Scientist: The target is a polymerase beta nucleotidyltransferase domain-containing protein from Actinomycetota, possibly just one domain of it: MIVVIPGALRGEIIDVLRGAGARFAFLHGSRASGACRPDSDVDVAAWWPGRAPQSFDVLLPPCVDLMVLNHAPLELAGRVALGGVLLFDDDPPARVHWVATTRKIYADELPRIRRSHREFMESMLRGR

The starting minibinder is: SIPERLFDELVAAINAVLPDPKDRAIAKYHAEQMFRKFLRRFPGGPTERDLEQFTVDLFFFIVEYFGLSPEKEADLKARFIEAVDRVLNQ

Folding the sequences together gives this model.
């Protein structure tokens, strides 16, 4: 998967995340899939050992949308584990473990998640 | 606008199930980011189906992020359904 972000911006993202204590990070969303528009956000997901910050405590450029994987719902974290493009990895054992564990849980839970989403949507339909 | 009215009601519903002011601030931040990103996908304005899908996405985000008990989850779901009805069924 080809990462579509300027090299200077990529470097700035990596420096900020490392300085904040993140051990690994992914590019995800449209820029990771190569289906981005020029005005798309730069979607970044990062992981911390132990206590993780809130995304608003990490000062990134305004075009960058940070997901803290430690707090992310499984639906979002699972998609990152399947399709994220690695930006940096300062702890390969932690990254490998997180990816493998998250993928397994996501695959096990996906049918329930999809059913729950469908059922809630159906309960909101008019004239049911 | 209709999207902003719905969003305000969804935030109010979230606040009703989160007793800790710190959690309310965190929830509002994430909801706002999700809403802004949602609106950028629909420059001509979202349809009612789009708003219903956003409501579902926000609901499950909050439930998982905060680990809501089954009781609080059911309460939030009822409040979200009521908000959609009030705003979209006029």

Colleague: Every structure and binding change here is a computational prediction, not an experimental observation.

Scientist: The first candidate is E64->D. The binder's E64 rests against target P73 and hydrogen-bonds to the backbone of L74. What does shortening it do?

Colleague: It is predicted to strengthen binding, so this becomes the reference. D64 keeps both interactions. The contacts don't explain the gain, though a shorter side chain may give up less freedom to make the same bond.

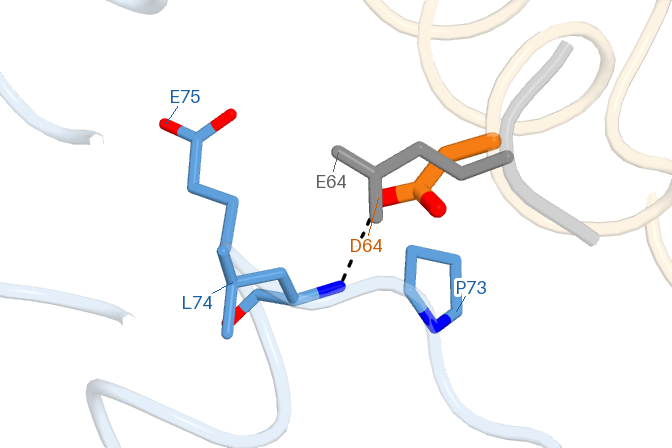
E64->D beside target P73, L74 and E75, with the old side chain gray, the new one orange and target residues blue. These views use one predicted model apiece and draw its polar contacts as dashes; the text goes by what most predictions agree on, which may be fewer bonds.

Scientist: Next is E52->M/F60->Q, both in the binder's third helix. E52 touches target M121 and M124 and forms a salt bridge with R128, while F60 lies against S116, H117 and F120.

Colleague: That is a large predicted loss, with no reliable binding pose. Trading an aromatic ring for a polar amide could be costly, as could losing the salt bridge, but the two aren't separated here.

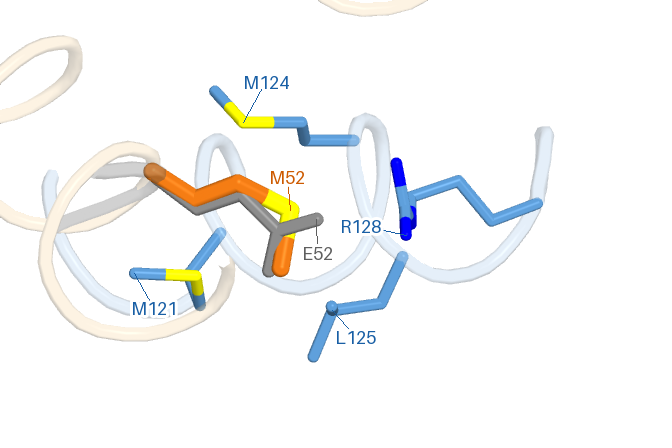
E52->M overlaid on the reference pose, near target M121, M124, L125 and R128.

Scientist: What about H30->M in the second helix? That histidine only grazes target Q54 and S55.

Colleague: It is computed to be strongly unfavorable. M30 just brushes S55, and elsewhere binder E52 and N89 lose contacts with target R128. That may reflect a shift in how the binder sits, but the local contacts don't account for so large an effect.

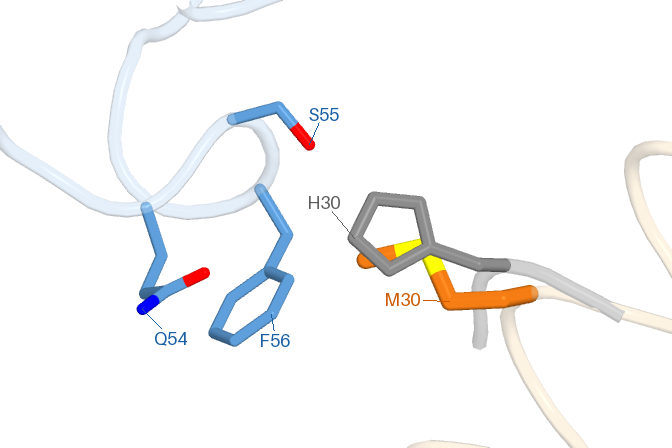
H30->M with target Q54, S55 and F56.

Scientist: Binder R40, in the same helix, makes a salt bridge with D41 in a target loop. How does R40->Y fare?

Colleague: It is predicted to weaken binding sharply, and the complex cannot be placed with confidence. Tyrosine has no positive charge to offer the aspartate, so the ion pair probably matters.

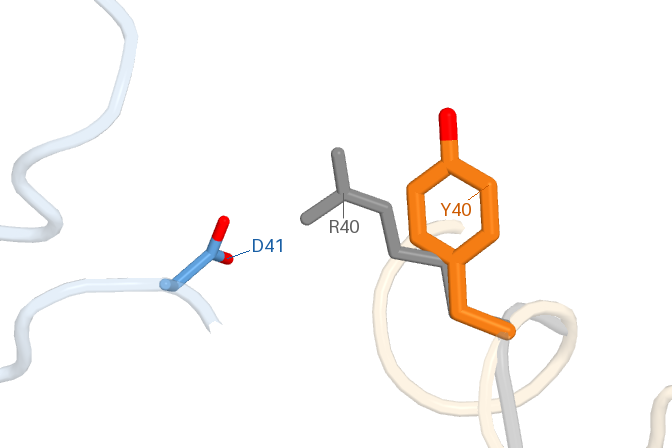
R40->Y overlaid on the reference pose, beside target D41.

Scientist: And R40->Y/K77->V? Along with that arginine, it changes a fourth-helix lysine that leans on target F120.

Colleague: Again a large predicted loss, without a trustworthy pose. R40->Y does that alone, so we learn only that valine at 77 doesn't rescue it.

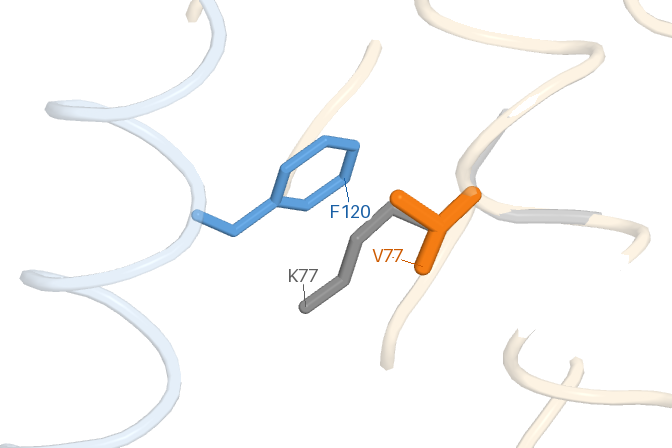
K77->V overlaid on the reference pose, beside target F120.

Scientist: Take E52->Y/K77->R, replacing the glutamate against target M121, M124 and R128 and the lysine against F120.

Colleague: The pair is computed to be highly unfavorable, and the binding arrangement is uncertain. Tyrosine removes a charge and adds a rigid ring, while arginine keeps its position's charge but has a broader tip. Either might fit poorly.

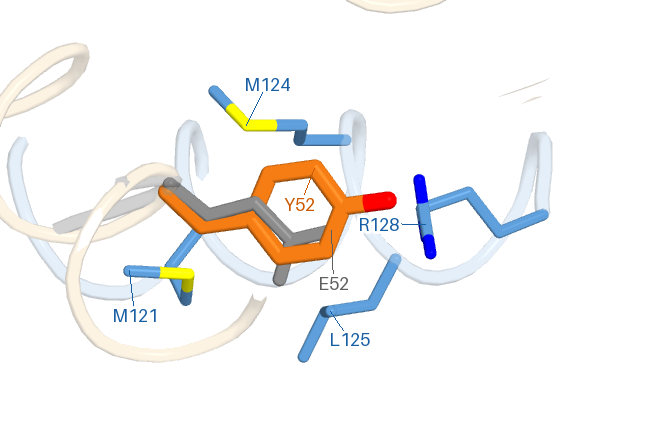
E52->Y overlaid on the reference pose, near target M121, M124, L125 and R128.

Scientist: What happens with F60->V alone, at the ring covering target S116, H117 and F120?

Colleague: Binding is predicted to weaken greatly, with no dependable pose. Valine is hydrophobic but much smaller. Together with the glutamine candidate, this suggests that the patch needs a broad nonpolar surface.

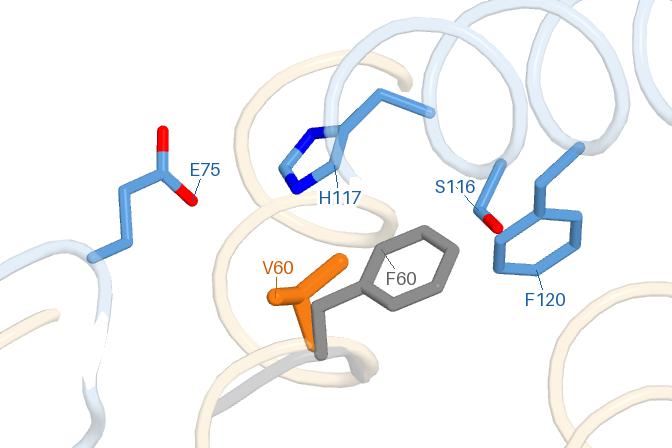
F60->V overlaid on the reference pose, among target E75, S116, H117 and F120.

Scientist: Binder Q53 sits against target M121 from the third helix. What does Q53->M give?

Colleague: A large predicted loss, and no convincing docked structure. Methionine against methionine sounds compatible, but this position may prefer a polar side chain. With the pose in doubt, that remains a guess.

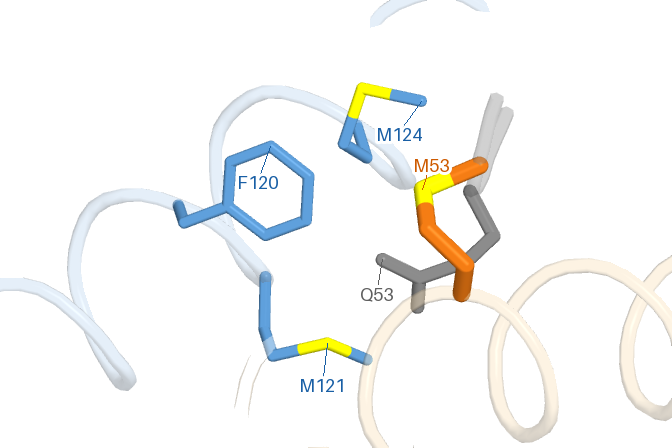
Q53->M with target F120, M121 and M124.

Scientist: Then E48->D, shortening a glutamate at the start of the binder's third helix that pairs with target R128.

Colleague: Predicted binding is essentially unchanged, and the reference keeps E48. D48 hardly reaches R128, and binder N89 loses its hydrogen bond to that arginine too. These polar links seem dispensable here, perhaps because water competes for them.

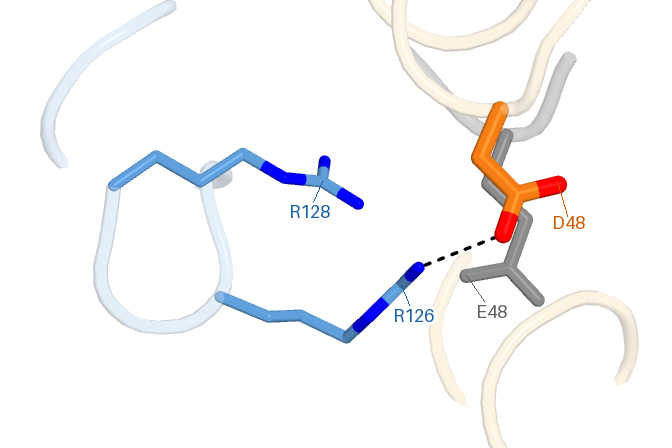
E48->D near target R126 and R128.

Scientist: How about V84->L, where the binder's fourth helix meets target M124?

Colleague: That is computed to be very unfavorable, leaving no credible pose. Leucine is only one carbon larger but branches differently, so the space beside M124 may be too tight for it.

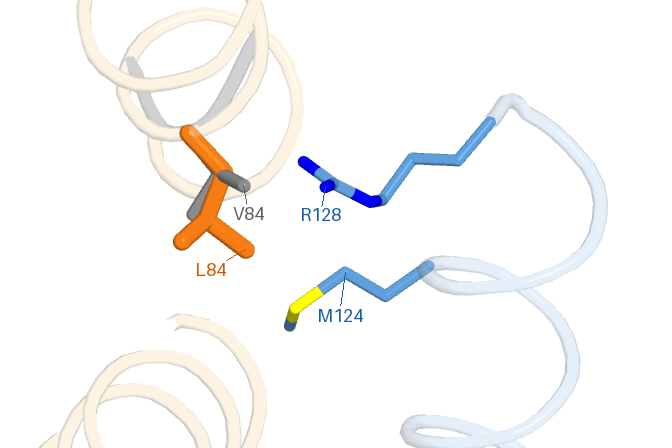
V84->L overlaid on the reference pose, near target M124 and R128.

Scientist: One turn earlier, binder I81 contacts target F120. What does I81->K do?

Colleague: It brings a predicted gain and joins D64 in the reference. K81 still touches F120 and also reaches S123, while binder R49 picks up target M121. Lysine's hydrocarbon stem can plausibly lie against the ring while its charged tip stays in water.

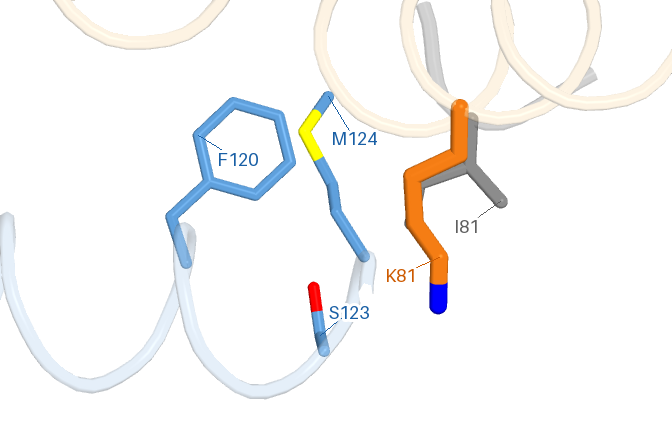
I81->K with target F120, S123 and M124.

Scientist: Now Q33->R/E52->I. Binder Q33, in the second helix, has no consistent target contact, and E52 at this point touches M121 and M124.

Colleague: The combination is predicted to strengthen binding, and both mutations enter the reference. R33 forms a salt bridge with D65 on a target strand. I52 keeps both methionines and adds contact with R128. Binder Y29 also gains target S55, while V56 loses H117. A new ion pair and a better hydrophobic match are both reasonable explanations, but neither mutation is tested alone.

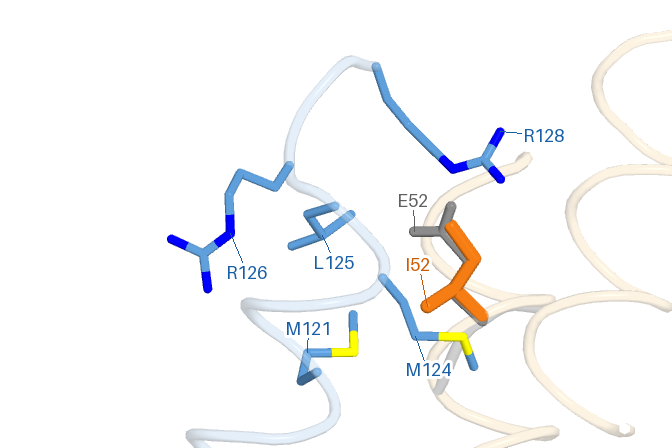
E52->I with target M121, M124, L125, R126 and R128.

Scientist: What about F60->V/N89->R? F60 covers target S116, H117 and F120, and N89, near the binder's C-terminus, hydrogen-bonds to R128.

Colleague: It is a large predicted loss. V60 retains only H117. R89 hydrogen-bonds to the M124 backbone but puts its positive charge next to R128, which loses its contact with binder I52 and its salt bridge with D85. Repulsion may contribute, though F60->V alone is damaging enough in the earlier reference to be the explanation.

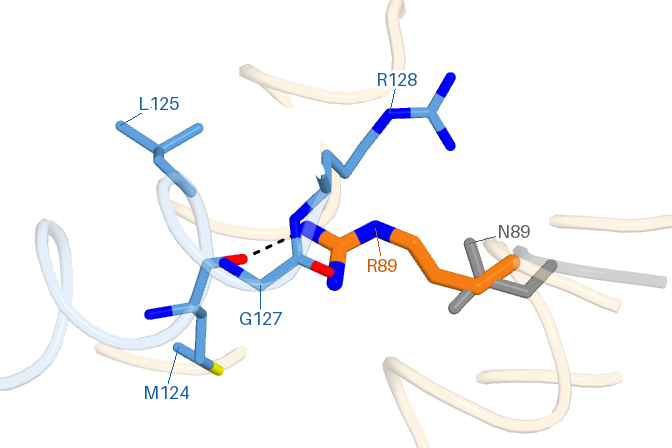
N89->R with target M124, L125, G127 and R128.

Scientist: Consider Q53->S/D85->T. Binder Q53 touches target M121, and D85, in the fourth helix, makes that salt bridge with R128.

Colleague: The pair is computed to be about neutral, so neither is kept. S53 still touches M121, whereas T85 has no lasting target contact. Binder I52 loses R128 and V56 regains H117. Unless the effects cancel, position 53 accepts a small polar residue, and another salt bridge to R128 is expendable.

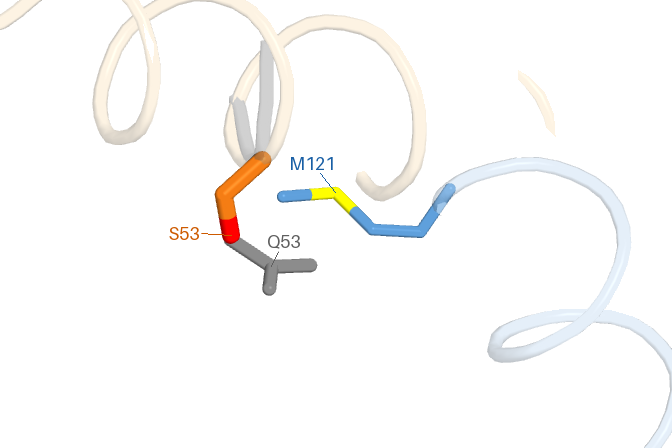
Q53->S beside target M121.

Scientist: And I52->F/F61->K? Binder I52 meets target M121, M124 and R128, while F61, in the same helix, rests on P73 and L76.

Colleague: Those are predicted to weaken binding substantially. F52 adds L125 to its contacts, but K61 keeps only P73. Binder D64 loses its hydrogen bond to L74, and Y29 and R49 lose contacts as well. Uncovering L76 is a plausible cause, although the larger residue at 52 could also nudge the helix out of place.

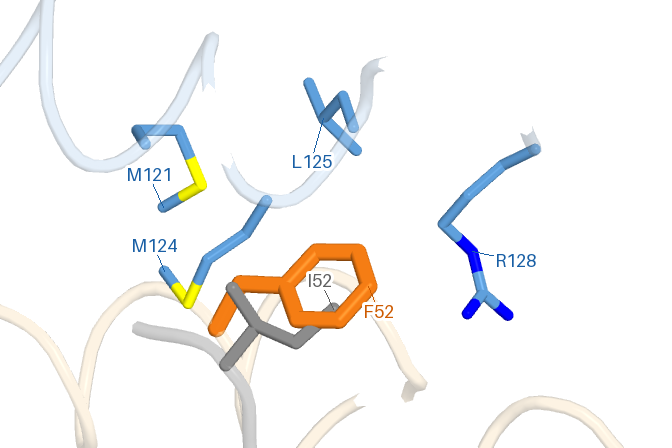
I52->F with target M121, M124, L125 and R128.

Scientist: What of Y65->W? This tyrosine, at the end of the binder's third helix, hydrogen-bonds to target Q54 and touches H71 and P73.

Colleague: It is computed to be markedly unfavorable. W65 keeps H71 and P73 and adds A72, but the bond to Q54 disappears, and binder I52 slips off R128. The extra ring surface apparently cannot replace a well-placed hydroxyl.

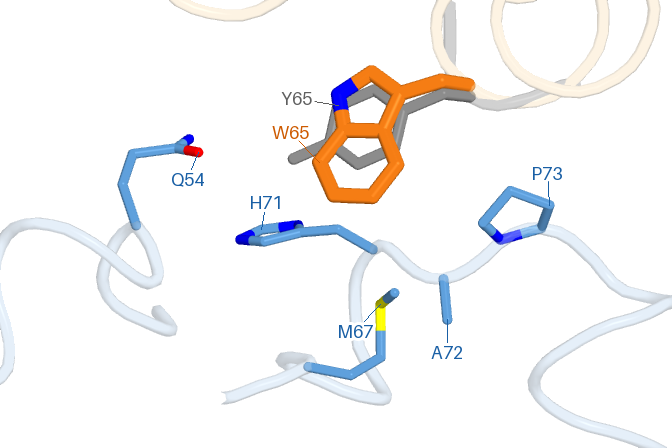
Y65->W with target Q54, M67, H71, A72 and P73.

Scientist: Which design comes out best overall?

Colleague: The one carrying Q33->R/E52->I/E64->D/I81->K, a large predicted gain over the start, with a confidently modelled interface. K81 is not among its steady contacts, so the explanation for that mutation stays tentative.

Its sequence is: SIPERLFDELVAAINAVLPDPKDRAIAKYHAERMFRKFLRRFPGGPTERDLIQFTVDLFFFIVDYFGLSPEKEADLKARFKEAVDRVLNQ

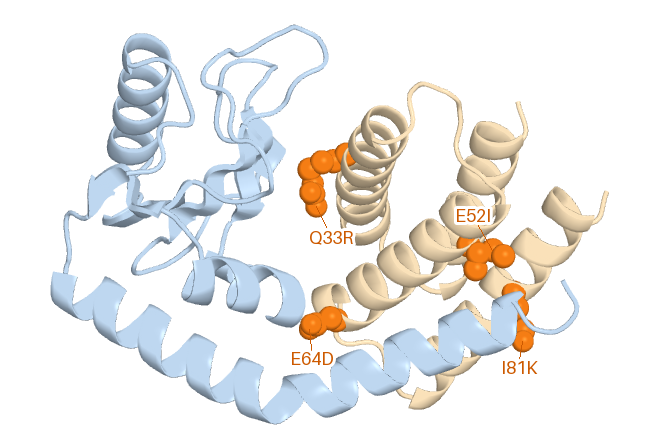
The final complex, with the target pale blue, the binder pale orange and side chains that differ from the start as orange spheres.

Scientist: So what does this target want from a binder?

Colleague: The predictions favor nonpolar cover for the target helix bearing F120, M121 and M124: a full aromatic ring at binder 60, compact valine at 84, and neighbors V56 and F59. Isoleucine at 52 is favored in combination with R33, and lysine suits 81.

They also favor positive charges facing the target's aspartates, with binder R40 at D41, K37 at D43 and D65, and R33 at D65. Around target P73, the preferred set is F61 reaching L76, short acidic D64 bonding to the L74 backbone, and Y65 bonding to Q54. Binder I26 and Y29 cover target F56, though neither is varied.

The changes to avoid are shrinking F60, removing the charge at 40, enlarging V84 or Y65, and putting methionine at 30 or 53. Individual salt bridges to target R128 appear to matter less, and extra contacts alone do not ensure better predicted binding.